The target is the Stage 0 sporulation protein A homolog from Lachnospiraceae, or possibly one domain of it. The site is a patch of helices and adjoining loops, and the binder is a nanobody of 119 residues. All structures and outcomes here are a model's predictions, plausible but untested by experiment.

Target sequence: MLRIGICDDIREEVEKQEKQVRQITYQIGIRADIRKCYSGMDLLMEIELSGQFDIILLDIELGGMNGIETARQIRESDVNCNIIFITSFEQYSKEAISVHPFAFVDKPITYAQMEKLISDVYEKLQIDDKFAFKSNKTYYNISLNKIMYFISEKTITNVYFIDKICTFYGKMNDVEINLRKKQVDFWRIHHSFWLIRGI

Starting nanobody: QVQLVESGGGLVQAGGSLRLSCTASGRTSSVSGMAWFRQAPGKEREFLATVLFVKGTIYYMDSVKGRFTISRDKGKNTVYLQMDSLKPEDTAVYYCTAATYGENSRLYWGQGTQVTVSS

Folding the sequences together gives this model.
Amino acid sequence: MLRIGICDDIREEVEKQEKQVRQITYQIGIRADIRKCYSGMDLLMEIELSGQFDIILLDIELGGMNGIETARQIRESDVNCNIIFITSFEQYSKEAISVHPFAFVDKPITYAQMEKLISDVYEKLQIDDKFAFKSNKTYYNISLNKIMYFISEKTITNVYFIDKICTFYGKMNDVEINLRKKQVDFWRIHHSFWLIRGI
Amino acid sequence: QVQLVESGGGLVQAGGSLRLSCTASGRTSSVSGMAWFRQAPGKEREFLATVLFVKGTIYYMDSVKGRFTISRDKGKNTVYLQMDSLKPEDTAVYYCTAATYGENSRLYWGQGTQVTVSS
Repeated sequence: MLRIGICDDIREEVEKQEKQVRQITYQIGIRADIRKCYSGMDLLMEIELSGQFDIILLDIELGGMNGIETARQIRESDVNCNIIFITSFEQYSKEAISVHPFAFVDKPITYAQMEKLISDVYEKLQIDDKFAFKSNKTYYNISLNKIMYFISEKTITNVYFIDKICTFYGKMNDVEINLRKKQVDFWRIHHSFWLIRGI
Repeated sequence: QVQLVESGGGLVQAGGSLRLSCTASGRTSSVSGMAWFRQAPGKEREFLATVLFVKGTIYYMDSVKGRFTISRDKGKNTVYLQMDSLKPEDTAVYYCTAATYGENSRLYWGQGTQVTVSS
């Protein structure tokens, strides 16, 4: 589930961007939760009520708290969300760097530009969705997308990939707790501590 | 509609303190937060502090953090800005805002109250 906030004080712009994002995420096959916000305070309230976003599409010239100040407040508690500024004014690009945005884009944003940005952020997020383990003195940090299932025999866990098996020292309960923090579809389906990726 | 009235502005010596208040009236049931802004002569309006009403979360601009305190009178639609260690640079018109949330989200602005800090 990709959580996306759209924040602009111009309602027609919010609706346009929402339609673009819905079409893009549908065509790529990504489930998305899209939240529409119309001021910096509105965006901060939405984060408080519904949690942090993976992507924020943010205008700078908002009524009241501007988009850079809004992003600064978000960064006080979230260094990881991908902020994309979409604005009519290039003069803010230097100031915007201080909040470490993913991108800075001039209005109007085209469908092709939006598609590339959403795809690039999604690819970045999949790289961060990894499972770390040590096997035979080698450290691994493997994408969860390449792991088929885990099988545990007491204190030893086998990781099954499409093309190989790796073994590490660990309990299935600890693996399950770690995977649940990442909100991925893995299940324990047998008393012998098997996990099967739910697809 | 939401109406906002600021009060408590005036003249104060550098290093002094001042307390602003802002009361919201009208259709206030959808107000989810209130904030303070200021505008000095020849400058753009700038954000100072906000309080969000659901969890009481408070945000400050870095330049006023530690000197200014925003607070809310529970049970009334009134917010305060306690300003301590005032500097001549704090001289401005101070504005209160109220934000409504949801599909009809918008910002309402007060008329402003003058704060003058003499050196």

Numbering is sequential along each chain, with no antibody scheme. The target's helices contribute R11, M41, D42, L44, M45, E46, E48, L49, E69, Q73, E76 and Y92 to the site, and its loops contribute Y38, S39, G63, G64 and M65. Each round edits the incumbent, the best design so far. The first incumbent is the starting nanobody, which the model cannot place reliably on the target.

## Round 1: G33A and R106T

Would G33A in CDR1, with R106T in CDR3, compromise the binder's hold on the target? Probably, yes. The pair adds a methyl group and removes a positive charge, but neither design docks convincingly, so no contact explains the decline.

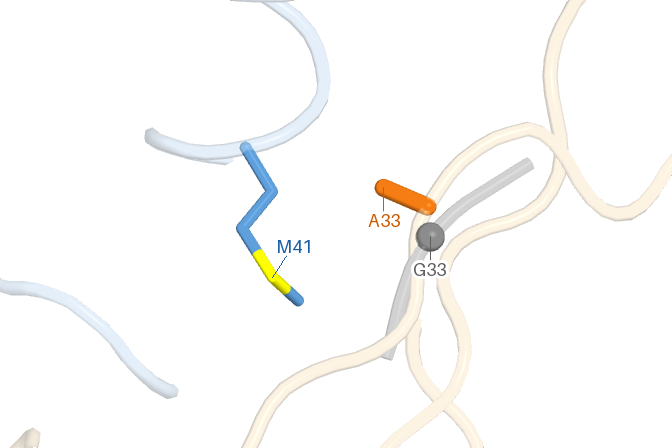
G33A near target M41, with the old side chain in gray, the new one in orange and target residues in blue. These views use one predicted model apiece and draw its polar contacts as dashes; some don't hold up in repeat predictions, and the text doesn't count them.

## Round 2: G33A

Is the variant with G33A alone a stronger or weaker binder than the incumbent? Weaker, by prediction. Alanine restricts a backbone that glycine leaves flexible, which may matter in CDR1, though the pose is too uncertain to tell.

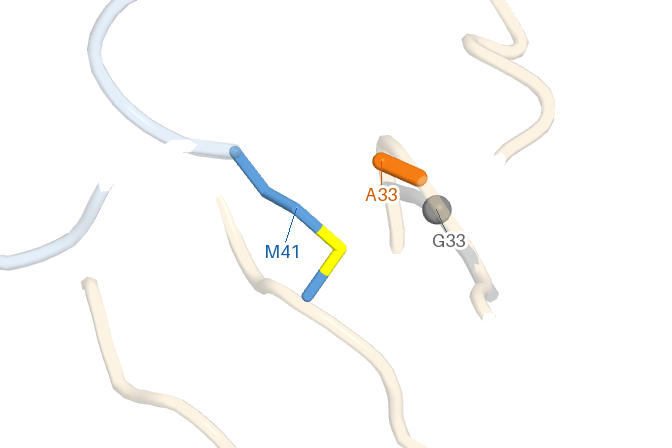
G33A with target M41.

## Round 3: F53W and G102I

Do F53W in CDR2 and G102I in CDR3 disrupt association with the target? Yes, in the model they do. Both add hydrophobic bulk, yet the binder still finds no definite position.

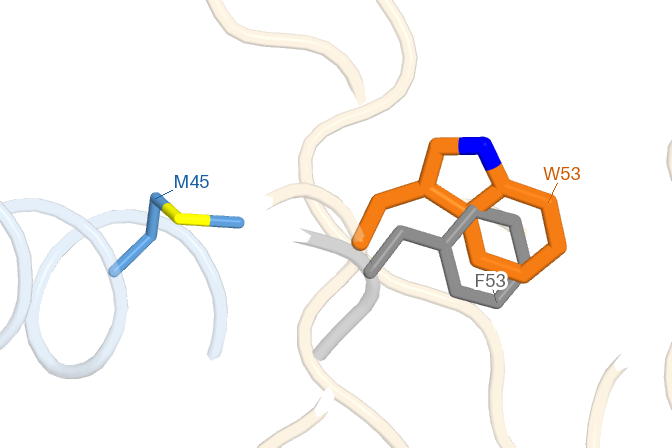
F53W with target M45.

## Round 4: N104L and L107M

Would you expect N104L and L107M, both in CDR3, to destabilise the complex? Yes, it is likely destabilised. A polar amide becomes greasy and a branched chain becomes flexible, with no dependable contacts to show which matters.

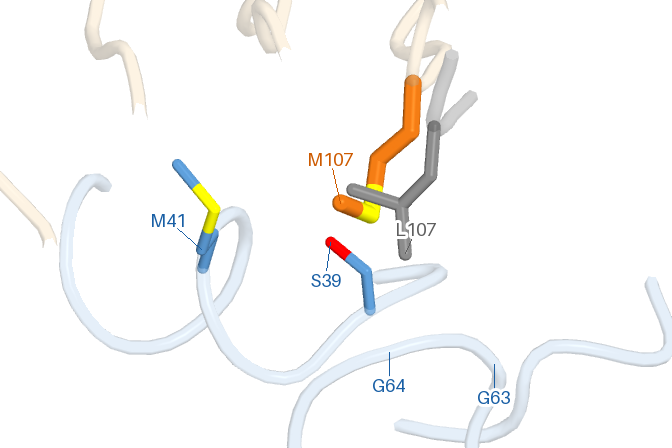
L107M with target S39, M41, G63 and G64.

## Round 5: Y101V and S105A

Would Y101V and S105A in CDR3 loosen the binder's hold? Yes, they likely would. Each removes a hydroxyl, and the first also removes a ring, but the docking remains too doubtful to identify a lost bond.

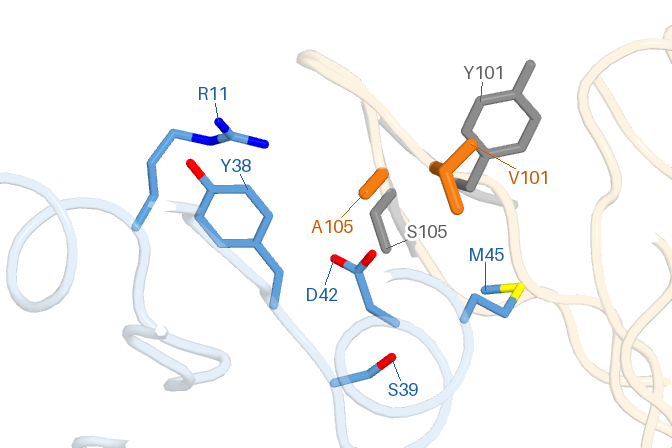
S105A and Y101V with target R11, Y38, S39, D42 and M45.

## Round 6: S105G and L107N

Do S105G and L107N make a stronger or weaker binder? The prediction is weaker. CDR3 gains flexibility and loses a hydrophobic side chain, and its placement stays unresolved.

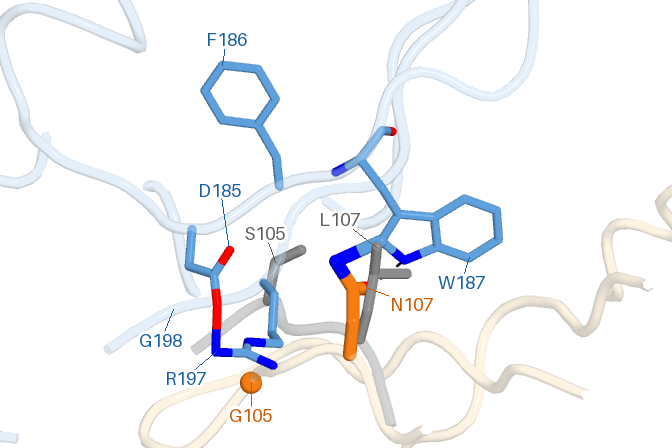
L107N and S105G, with the old binder laid onto the new pose, beside target D185, F186, W187, R197 and G198.

## Round 7: V54A and T57Y

Do V54A and T57Y in CDR2 disturb association? Yes, the computed association suffers. One side chain shrinks and the other becomes aromatic, without yielding an interface firm enough to interpret.

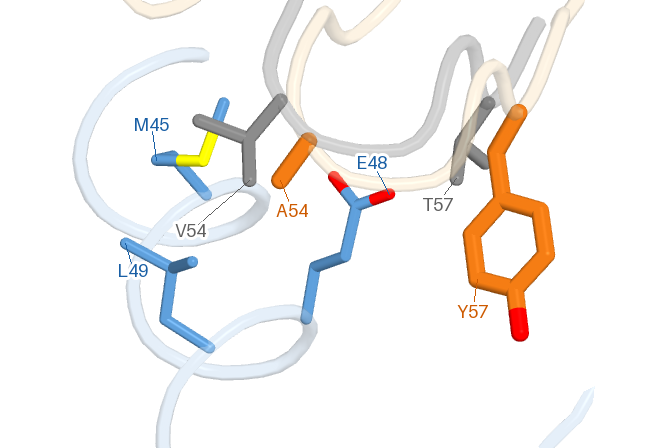
V54A and T57Y with target M45, E48 and L49.

## Round 8: Y59W and S105N

Should Y59W in CDR2 and S105N in CDR3 destabilise the complex? Yes, lower stability is expected. The larger ring and the new amide have no reliable partners, so the cause is unclear.

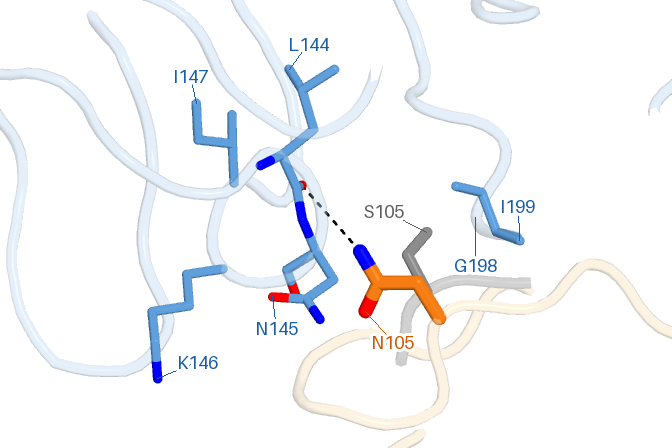
S105N, with the old binder laid onto the new pose, beside target L144, N145, K146, I147, G198 and I199.

## Round 9: A35P and E103R

Would A35P in CDR1 and E103R in CDR3 compromise the hold? Yes, most likely. Proline constrains the backbone and arginine reverses a charge, but without a trustworthy pose neither can be blamed. The starting nanobody remains the incumbent.

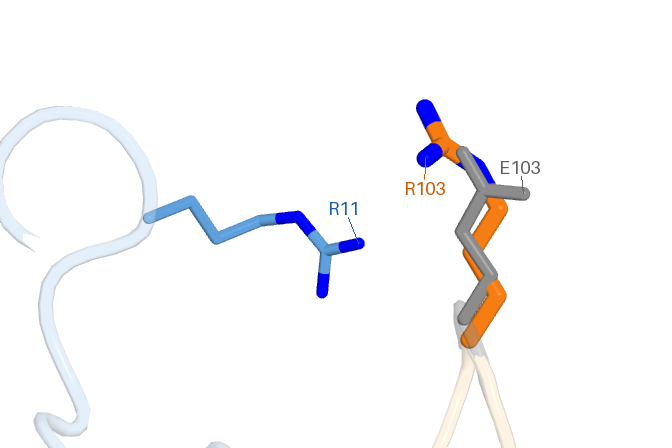
E103R with target R11.

## Round 10: A99L

Is the A99L variant, edited in CDR3, stronger or weaker than the incumbent? Far stronger, the model predicts. The binder now takes a definite position, with L99 against target M41, D42 and M45. Leucine probably reaches a methionine-rich surface that alanine is too short to cover. A99L is carried forward.

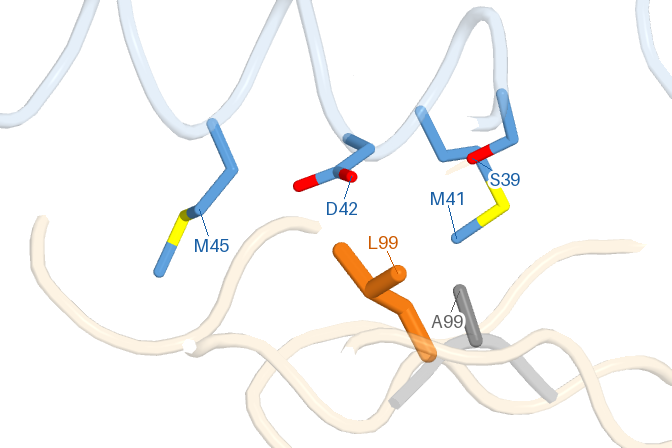
A99L with target S39, M41, D42 and M45.

## Round 11: E103K and S105G

Do E103K and S105G in CDR3 disrupt association? Yes, severely, according to the model. In the incumbent, E103 grazes target R11 and Y38, while S105 hydrogen-bonds to target D42 and, through its backbone, to R11. The variant loses its defined pose. Lysine may repel R11, and glycine has no hydroxyl to offer D42, but the two effects cannot be separated.

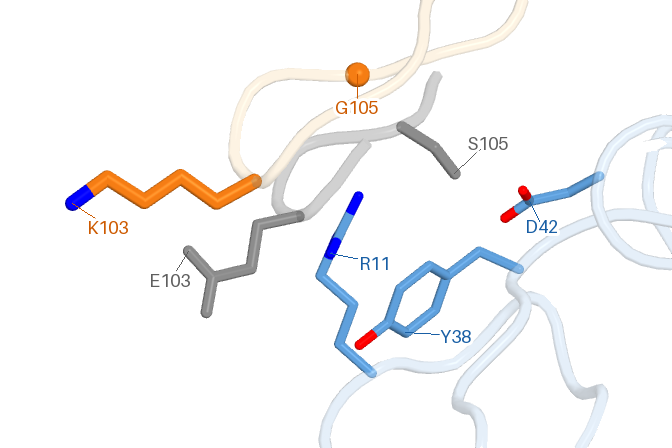
E103K and S105G, with the variant laid onto the earlier design's pose, beside target R11, Y38 and D42.

## Round 12: I58K and L99M

Would you expect I58K in CDR2 and L99M in CDR3 to destabilise the complex? No, it is likely stabilised. Position 58 makes no lasting target contact before or after, and M99 meets target M41, D42 and M45 just as leucine does. Elsewhere, the backbone of binder E103 gains a hydrogen bond to target R11. Flexible methionine may let the loop settle better, though neither edit is tested alone. Both enter the incumbent.

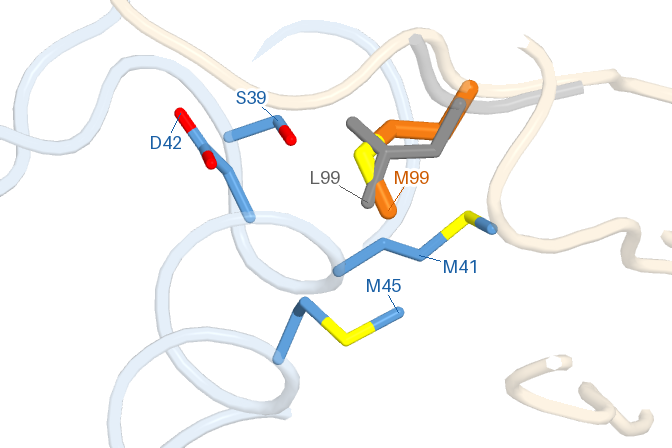
L99M with target S39, M41, D42 and M45.

## Round 13: V54N and Y101H

Would V54N in CDR2 and Y101H in CDR3 weaken the hold? Unlikely; it would probably tighten. N54 rests on target M45 and L49, as valine does. H101 keeps tyrosine's packing on those residues and its hydrogen bond to target E46, and adds packing on E46 and a hydrogen bond to D42.

Histidine's ring nitrogens plausibly suit these neighbouring acids, although the gain belongs to the pair of edits. It comes even though binder K55 loses its hydrogen bonds with target E48. Both edits are kept.

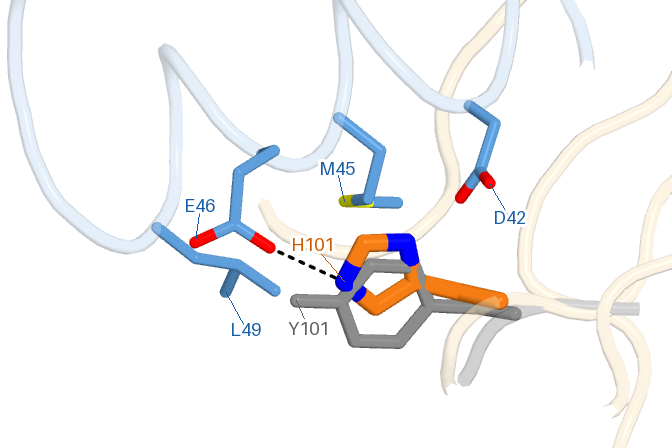
Y101H with target D42, M45, E46 and L49.

## Round 14: M99R

Does M99R in CDR3 give a stronger or weaker binder? A much weaker one is predicted. In the incumbent, M99 lies against target M41 and D42, whereas the arginine variant cannot be placed with confidence. Although D42 is acidic, burying a bulky charged group beside M41 probably costs more than any attraction repays.

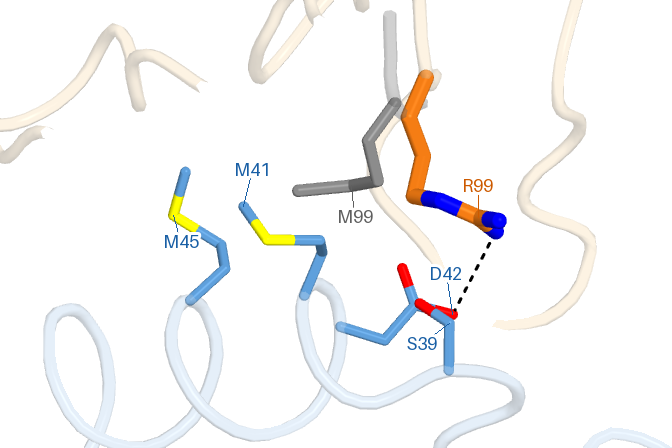
M99R with target S39, M41, D42 and M45.

## Round 15: S32D

Does S32D in CDR1 disrupt association? No, the modelled association is about the same. Serine only brushes target M45, and aspartate presses against it more fully. A carboxylate presumably gains little from a methionine, and the edit is not kept.

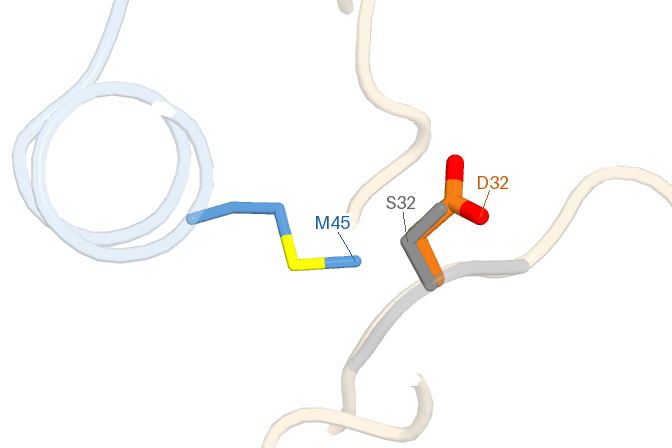
S32D with target M45.

## Round 16: M99V and L107T

Are M99V and L107T in CDR3 likely to destabilise the complex? Yes, a large loss of stability is expected. V99 still meets target M41 but no longer D42. L107 lies on target S39 and G63, while threonine just skims S39. Both shorter, beta-branched side chains seem to leave space unfilled, though their shares of the loss are unknown. New packing by binder S32 on target M45 and binder L52 on target E48 does not compensate.

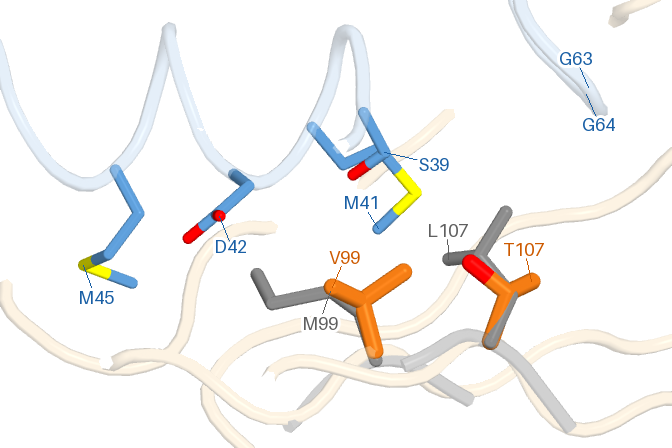
M99V and L107T with target S39, M41, D42, M45, G63 and G64.

## Round 17: S32L and S105E

Would S32L in CDR1 and S105E in CDR3 compromise the hold? Yes, and likely by a wide margin. In the incumbent, S32 hardly meets target M45, while S105 sits against target Y38 and hydrogen-bonds to R11 and D42. The variant has no settled pose. Glutamate may crowd this spot and repel D42, but the leucine could also contribute.

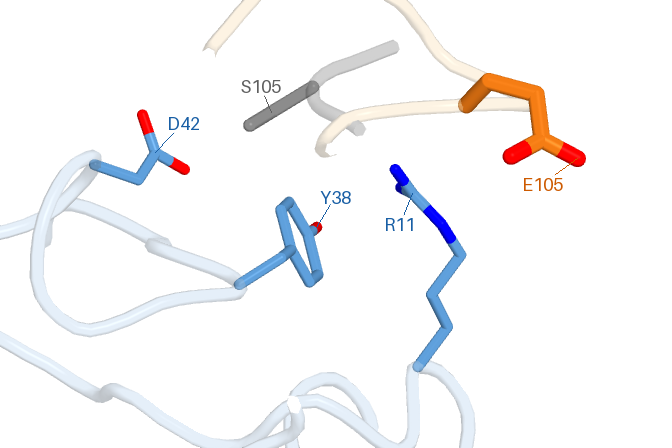
S105E, with the variant laid onto the earlier design's pose, beside target R11, Y38 and D42.

## Round 18: H101F

Is the H101F variant, edited in CDR3, stronger or weaker than the incumbent? Weaker, as computed. Phenylalanine packs against target D42, M45, E46 and L49 but cannot make histidine's hydrogen bonds to D42 and E46. This single edit suggests that the position needs polar atoms as well as a ring.

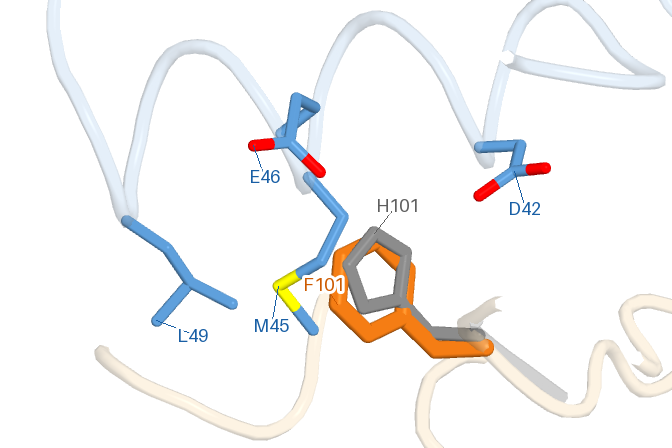
H101F with target D42, M45, E46 and L49.

## What the predictions favor

The best design is the one from round 13, carrying V54N, I58K, A99M and Y101H. It is predicted to bind far better than the start, with a confidently modelled interface.

Final nanobody: QVQLVESGGGLVQAGGSLRLSCTASGRTSSVSGMAWFRQAPGKEREFLATVLFNKGTKYYMDSVKGRFTISRDKGKNTVYLQMDSLKPEDTAVYYCTAMTHGENSRLYWGQGTQVTVSS

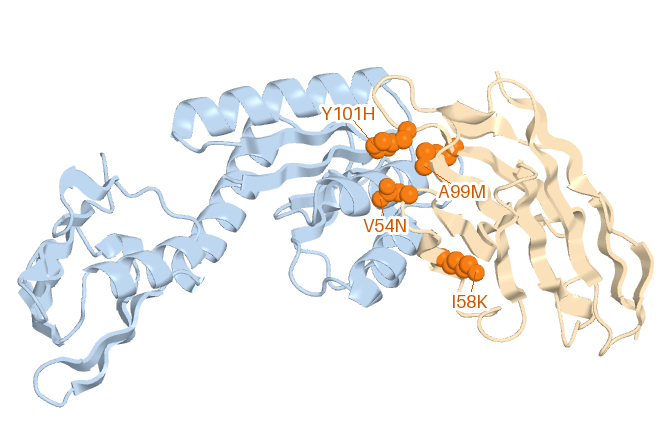
The final complex, with the target in pale blue, the binder in pale orange and side chains that differ from the start as orange spheres.

The predictions favor a binder that covers target M41 and M45 while offering hydrogen bonds to the acids beside them. In CDR3, position 99 does best with a fairly long, uncharged hydrophobic side chain, methionine or leucine. Position 101 suits a ring that can hydrogen-bond, with histidine reaching both D42 and E46. On evidence from paired edits only, it also seems best to keep E103 near target R11, a small serine at 105 beside D42, and leucine at 107 over S39 and G63.

Other contacts complete the modelled interface, though their individual worth is untested. In CDR2, L52, N54 and Y59 cover target L44, M45 and L49, and T57 hydrogen-bonds to E48. Binder A35 meets target M41, and framework F37, F47 and W109 lie over target G64, M65 and E69. Binder Y60 bonds through its backbone to target Q73, and binder K65 forms a salt bridge with target E76, despite the like charge of binder D62 nearby.

The clearest things to avoid are alanine or arginine at 99 and a purely hydrophobic ring at 101. The predictions also disfavor the combinations that shorten 99 and 107 together, reverse the charge at 103 while stripping 105 of its side chain, or put an acid at 105 along with leucine at 32.